The target is restriction endonuclease subunit S from Bacilli, possibly a single domain of it.

Target sequence: MTKYKLSEISEIKNGKKIRSREGSIPIYGSNGQIGVTNQANSPKNSIIIGRVGANAGSVFFSENQSWISDNAMYLSSDTNKVDSIYLFYYLKNLDLNRLAHGSAQPLINQKILNNLELDLPCLKDQKKTSTRIALFDKKIELNNKINANLAV

Starting binder sequence: MTPEEELRKHLKELTDKVAAGNLENIGDQNFILMVAGADALASGKADPALVEEAIEKYLEVMRIIKEANQ

This is the structural model for those sequences.
Amino acid sequence: MTKYKLSEISEIKNGKKIRSREGSIPIYGSNGQIGVTNQANSPKNSIIIGRVGANAGSVFFSENQSWISDNAMYLSSDTNKVDSIYLFYYLKNLDLNRLAHGSAQPLINQKILNNLELDLPCLKDQKKTSTRIALFDKKIELNNKINANLAV
Amino acid sequence: MTPEEELRKHLKELTDKVAAGNLENIGDQNFILMVAGADALASGKADPALVEEAIEKYLEVMRIIKEANQ
């Protein structure tokens, strides 16, 4: 395990106001995918983190170039140090909302996130874990589908 | 330790932590449980009932984290 600050393994940028709702490029906000547009402001394999409100600290992943709206941030991984899927699951399981300030309008900013400390295994072990987590998630998904079918 | 023994250990630790109402670093512990469950499932040798119990606990803790944030 090696200890990193999030700033040492990633770059974080704020999203921007939505300009168009026509096209095929996903729009992500603090509550997940919220539409489509004709431009992207994020690279592939970005981690989307909610910035404001009740969804401050939410974590999503987009495989494709996307437009990140101004109520969220996007994180681009340094793939020489961290696997993007591993980091996504790592951050998703953290309680990022506890880093938000302002009880009436919770806010998380880049400065707070960049100072997070993470313990990461080597890149090879991260990729191994990410592959195995996909099996675990598939098991959860299959269980939900079986239960839904039986309830019919 | 085998993947199944690792999963039992982490499942017990997280279960005890939740029962005590101790939410300190609970997200870190839930990630560790997820990894241990994934390793046990990938081994093909873990008791299926144990893997199901781990899934149930993982989802319970995710709900606790979500509710604490509302």
């Amino acid at each position: 395990m090696t200890k990193y600050k999030l700033s040492e393994i990633s770059e974080i940028k704020n999203g921007k106001k939505i300009r168009s709702r026509e096209g095929s490029i996903p729009i992500y906000g603090s509550n997940g995918q919220i539409g489509v547009t004709n431009q992207a402001n994020s690279p592939k394999n970005s981690i989307i983190i909610g910035r404001v409100g009740a969804n401050a600290g939410s974590v999503f992943f987009s495989e494709n170039q996307s437009w990140i709206s101004d109520n969220a941030m996007y994180l681009s991984s340094d793939t020489n140090k961290v696997d993007s899927i591993y980091l996504f699951y790592y951050l998703k399981n953290l309680d990022l909302n506890r880093l938000a300030h302002g009880s009436a309008q919770p806010l998380i900013n880049q400065k707070i996130l960049n100072n997070l400390e993470l313990d990461l295994p080597c890149l090879k072990d991260q990729k191994k874990t990410s592959t195995r987590i996909a099996l675990f998630d598939k098991k959860i998904e299959l269980n939900n589908k079986i239960n839904a079918n039986l309830a019919v | 330790m085998t993947p199944e023994e690792e999963l039992r250990k982490h499942l017990k630790e997280l279960t005890d932590k939740v029962a005590a109402g101790n939410l300190e670093n609970i997200g870190d512990q839930n990630f560790i449980l997820m990894v241990a469950g994934a390793d046990a499932l990938a081994s093909g040798k873990a008791d299926p009932a144990l893997v199901e119990e781990a899934i149930e606990k993982y989802l319970e803790v995710m709900r606790i984290i979500k509710e604490a944030n509302q």

All structures and binding effects described here come from computation, not from measurement.

What happens when binder Ala42 changes to Arg? This small helix 2 residue rests against the target's Arg132.

Result: The substitution is predicted to weaken binding greatly. Arg42 only grazes target Leu135, and although binder Leu41 gains Phe136, contacts with Ile133, Leu135 and Asp95 are lost elsewhere. A long, positive side chain probably fits badly beside the target's own arginine.

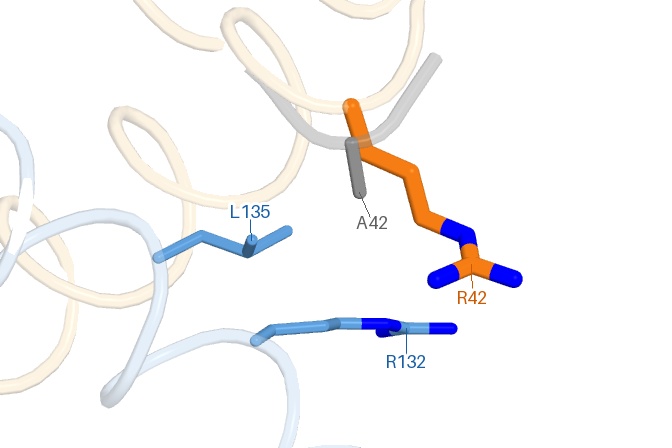
Ala42 to Arg near target Arg132 and Leu135, with the old side chain in gray, the new one in orange and target residues in blue. Each close-up shows one of several predicted models, with close polar atoms joined by dashes; a bond that most other predictions lack is treated as absent in the text.

How does the binder fare with Gly27 to Ala and Glu52 to Arg together? Gly27, in helix 2, just brushes target Asn93. Glu52, in helix 3, forms a salt bridge with target Lys139 and a hydrogen bond to Asn143.

Result: This design is a much poorer predicted binder. Ala27 still brushes Asn93, Arg52 loses both polar interactions, and binder Tyr58 leaves Phe136. Charge reversal beside Lys139 is the likely cause, but the substitutions are not tested separately.

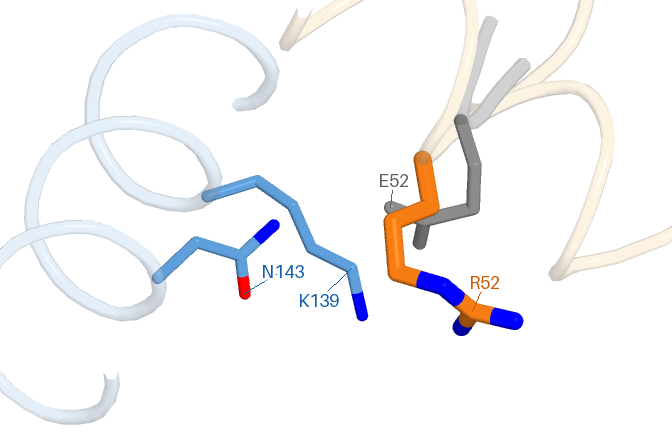
Glu52 to Arg, with target Lys139 and Asn143.

What about pairing binder Phe31 to Asp with Ile65 to Lys? Phe31, in helix 2, nestles against the target's Tyr86, Tyr89, Tyr90 and Asn93, while Ile65, in helix 3, touches Asp95.

Result: The predicted effect is strongly negative, and the binder cannot be placed reliably. Putting a carboxylate among the tyrosines probably sacrifices hydrophobic packing, though Lys65 may share the blame.

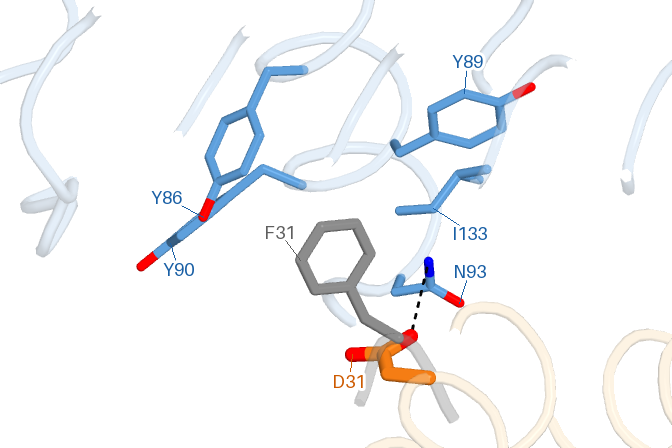
Phe31 to Asp, with target Tyr86, Tyr89, Tyr90, Asn93 and Ile133.

Does it matter if binder Ile55 changes to His? From helix 3, the isoleucine lies against target Phe136, Lys139 and Ile140.

Result: Predicted binding is essentially unchanged, and the starting sequence remains the working design. His55 keeps Phe136 and Ile140 but not Lys139. Binder Tyr58 loses its hydrogen bond to Asn93 and its contacts with Phe136 and Ile140, while Asn30 bonds to Asn93 and Leu41 and Val51 meet Phe136. These gains and losses may roughly cancel.

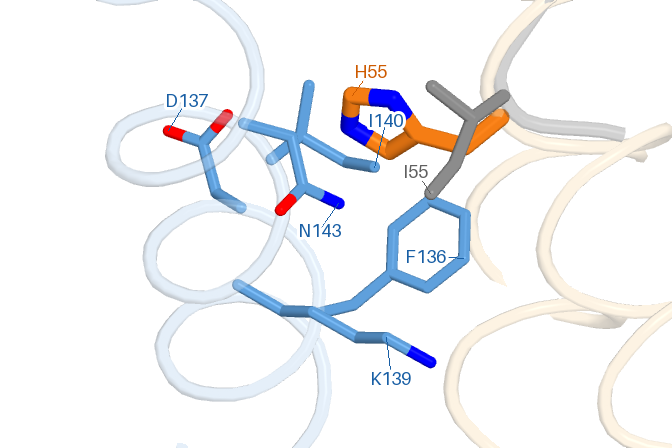
Ile55 to His, with target Phe136, Lys139 and Ile140 among the residues drawn.

What follows from changing binder Asn30 to Gly? This helix 2 residue makes only glancing contact with target Asn93.

Result: The design underperforms badly in silico. Gly30 has the same faint contact, so the interface offers no explanation. Glycine's flexibility may destabilize the helix right beside Phe31.

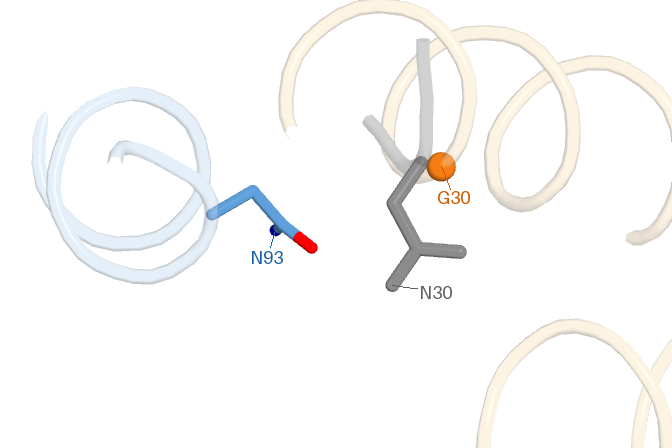
Asn30 to Gly, beside target Asn93.

What does an added hydroxyl do, in binder Phe31 to Tyr? The original ring sits against target Tyr86, Tyr89, Tyr90 and Asn93.

Result: Predicted binding weakens sharply. Tyr31 keeps the other contacts but trades packing against Tyr86 for a hydrogen bond to it. That bond may not repay the cost of burying a polar group, and the Asp31 design is also consistent with a preference for a nonpolar residue here.

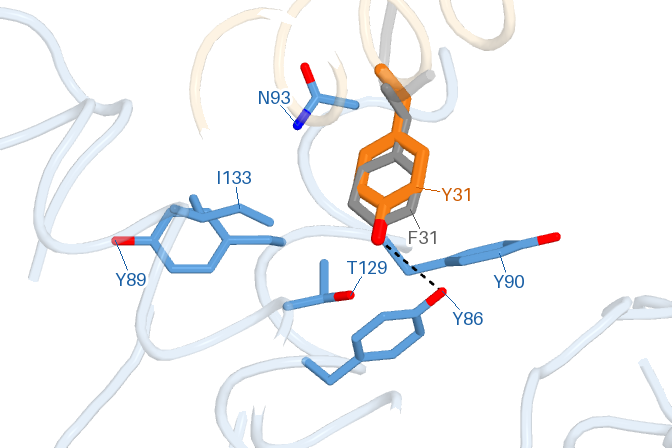
Phe31 to Tyr, with target Tyr86, Tyr89, Tyr90 and Asn93 among the residues drawn.

How does the interface respond to binder Val35 to Phe? The valine, on helix 2, contacts target Thr129.

Result: This is a far poorer predicted binder, with no dependable bound arrangement. The ring is probably too large for the space between helix 2 and the target.

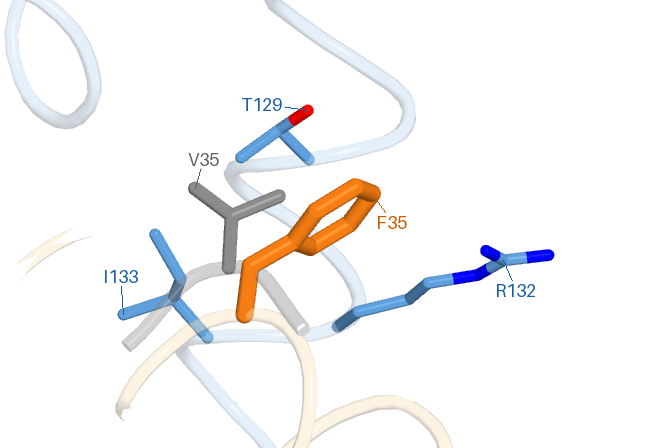
Val35 to Phe, with target Thr129, Arg132 and Ile133.

And what of a smaller side chain, binder Met34 to Ala? Methionine extends from helix 2 to target Tyr89, Ile133 and Phe136.

Result: The predicted effect is large and negative. Ala34 retains only Phe136, presumably leaving a gap in the hydrophobic center of the interface.

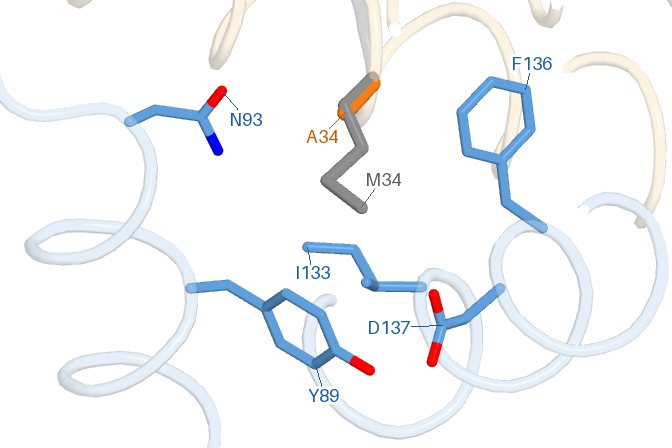
Met34 to Ala, with target Tyr89, Ile133 and Phe136 among the residues drawn.

What comes of binder Leu59 to Trp? This helix 3 leucine lightly touches target Ile140.

Result: The design substantially underperforms in silico. Trp59 lies against Ile140 and Asn144 and hydrogen bonds to the Ile140 backbone, while binder Tyr58 loses Phe136. The added contacts do not explain the decline; perhaps the bulky ring shifts helix 3.

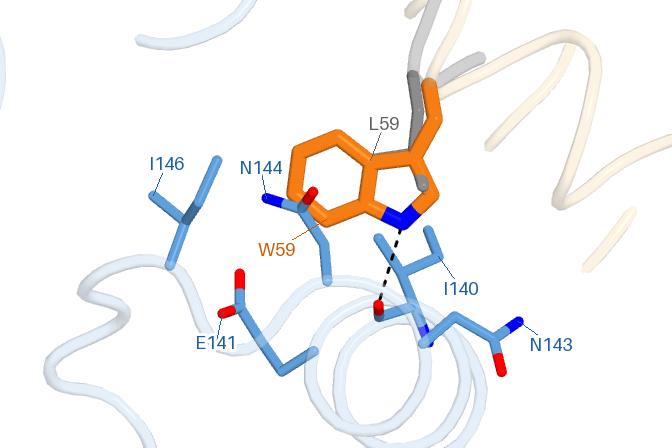
Leu59 to Trp, with target Ile140, Asn143 and Asn144 among the residues drawn.

What if binder Ala38 changes to Gln? Its methyl group, on helix 2, sits against target Arg132 and Ile133.

Result: The substitution is predicted to weaken binding severely, and the model finds no trustworthy placement. The helices probably approach too closely here to admit a longer, polar side chain.

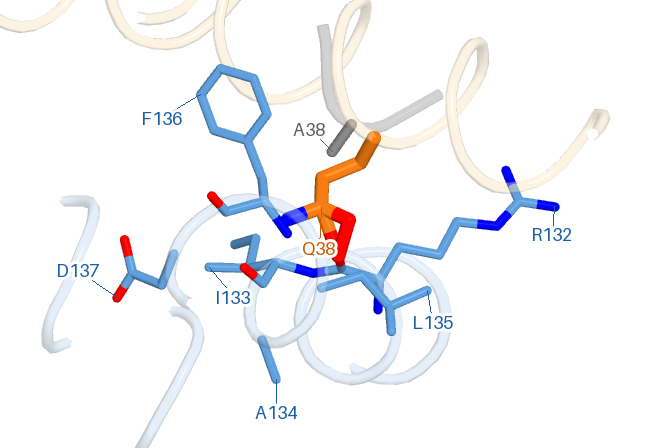
Ala38 to Gln, with the target stretch from Arg132 to Asp137.

How does binder Met62 to Arg play out? The methionine, on helix 3, only skims target Lys92 and Asn93.

Result: The design outperforms the starting sequence in silico and becomes the working design. Arg62 lies against Lys92, despite bringing like charges close together. Its long aliphatic stem may pack usefully while its charge stays solvated, but the contacts do not fully explain the gain.

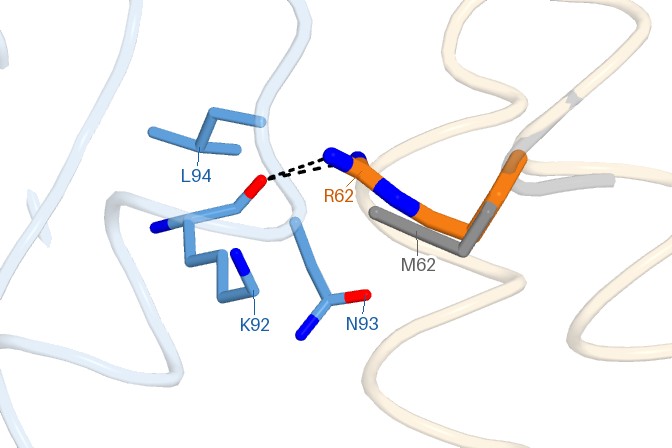
Met62 to Arg, with target Lys92, Asn93 and Leu94.

With Arg62 in place, what does binder Met34 to Leu do? Methionine is still touching target Tyr89, Ile133 and Phe136.

Result: The predicted effect is negative. Leu34 holds Ile133 and Phe136 but misses Tyr89, and Phe136 gains binder Ala38 while losing Tyr58. Alanine also misses Tyr89 and falls further, suggesting that both hydrophobic bulk and methionine's reach matter.

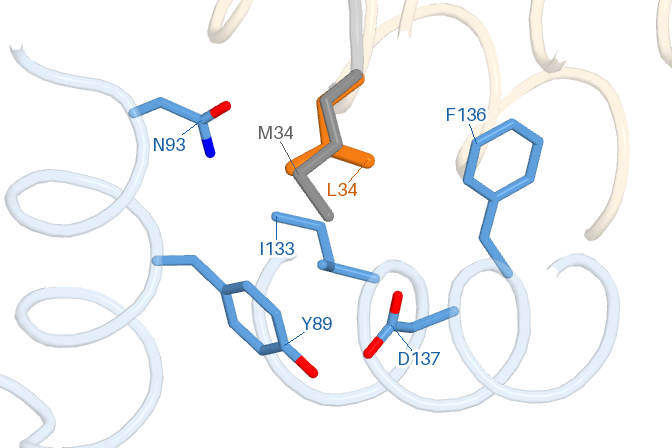
Met34 to Leu, with target Tyr89, Ile133 and Phe136 among the residues drawn.

How does binder Ala38 to Gln behave in the Arg62 background? The alanine again adjoins target Arg132 and Ile133.

Result: It is a much poorer predicted binder than the working design, once more without a reliable placement. The same outcome in both backgrounds supports the idea that space here is tight.

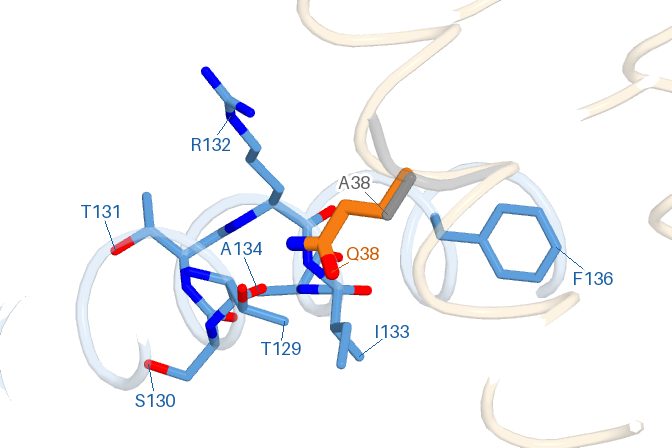
Ala38 to Gln, laid onto the earlier design's pose, with target Arg132, Ile133 and Phe136 among the residues drawn.

What is the effect of binder Leu41 to Gln? This helix 2 leucine leans on target Leu135 and Lys139.

Result: The substitution is predicted to strengthen binding and joins Arg62 in the working design. Gln41 contacts Phe136 instead. Binder Ala38 also gains Phe136 as Tyr58 loses it, while Met34 reaches Asp137 and Ile55 reaches Asn143. Glutamine may let the helices settle more snugly, its stem against the ring and its amide toward water.

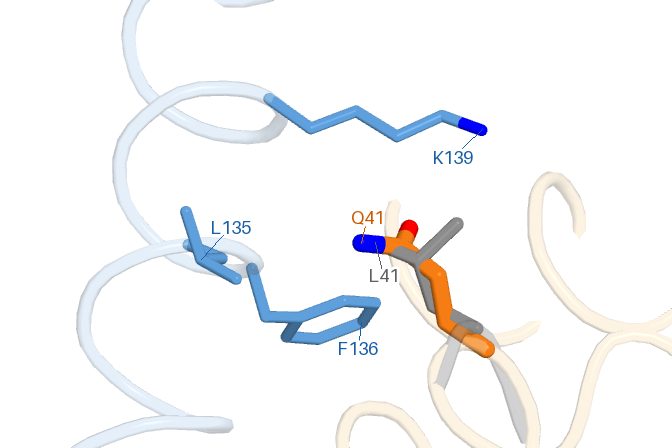
Leu41 to Gln, with target Leu135, Phe136 and Lys139.

What happens with binder Glu24 to Lys and Val51 to Leu together? Glu24 sits in a loop with no lasting target contact, and Val51, in helix 3, grazes target Phe136 and Lys139.

Result: This is a better predicted binder, and both substitutions enter the working design. Lys24 still has no stable partner, and Leu51 only brushes Phe136. Elsewhere, binder Arg62 forms a salt bridge with target Glu141, Leu59 meets Asn143, and Met34 trades Phe136 for Ile140. The benefit may come from this reseating, but neither substitution can be credited alone.

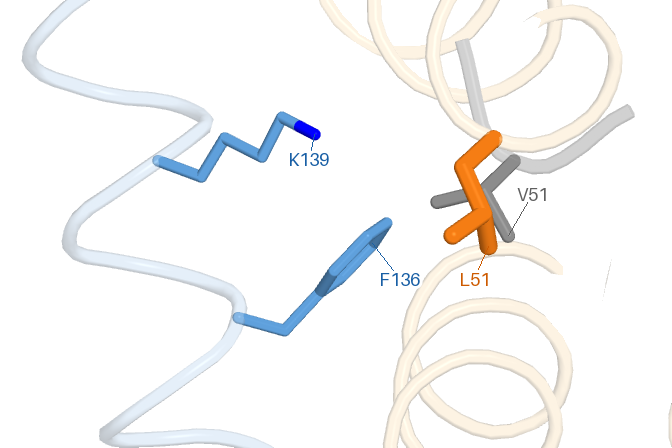
Val51 to Leu, with target Phe136 and Lys139.

How do binder Met34 to Arg and Asp39 to Asn act in combination? Met34 now contacts target Tyr89, Ile133, Asp137 and Ile140, and Asp39, also in helix 2, forms a salt bridge with Arg132.

Result: Predicted binding weakens markedly, and the bound arrangement becomes uncertain. Arginine brings charge into a largely hydrophobic site, while asparagine removes the charge that pairs with Arg132. Either or both could be responsible.

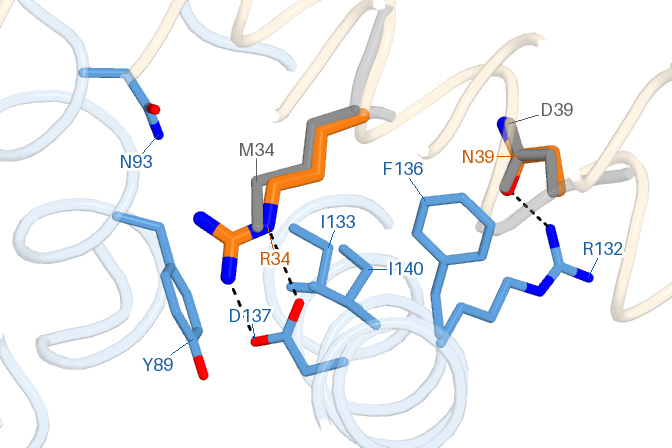
Met34 to Arg and Asp39 to Asn, with target Tyr89, Arg132, Ile133, Asp137 and Ile140 among the residues drawn.

The best design overall carries Glu24 to Lys, Leu41 to Gln, Val51 to Leu and Met62 to Arg. It far outperforms the start in silico, and its interface is modelled with confidence.

Final binder sequence: MTPEEELRKHLKELTDKVAAGNLKNIGDQNFILMVAGADAQASGKADPALLEEAIEKYLEVRRIIKEANQ

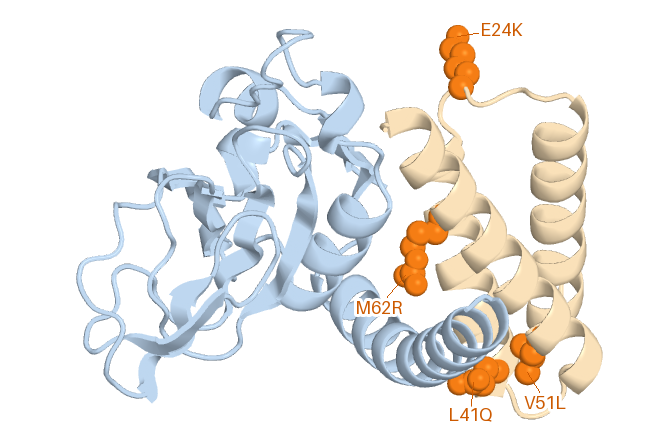
The final complex, with the target in pale blue, the binder in pale orange and the side chains that differ from the start as orange spheres.

What, then, does this target want from a binder? The predictions favor a closely fitted hydrophobic center on helix 2: phenylalanine at binder position 31 against the target's Tyr86, Tyr89 and Tyr90, and long, flexible methionine at 34 spanning Tyr89, Ile133 and Ile140. They favor small side chains at 35, 38 and 42, facing target Thr129, Arg132 and Ile133, and glutamine over leucine at 41, beside Phe136.

On helix 3, binder Ile55, Tyr58 and Leu59 cover the area around target Ile140, with histidine tolerated at 55. Arginine is preferred to methionine at 62, where it can reach Glu141. The best model also retains polar links from binder Asp39 to Arg132, Glu52 to Asn143, Tyr58 to Asn93 and Asn69 to Asp95, though their individual worth is untested.

The predictions argue against glycine at binder position 30, polar groups at 31, shorter side chains at 34, and added bulk at 35, 38, 42 or 59. Less certainly, because the evidence comes from paired substitutions, they discourage giving up the acidic residues at 39 and 52.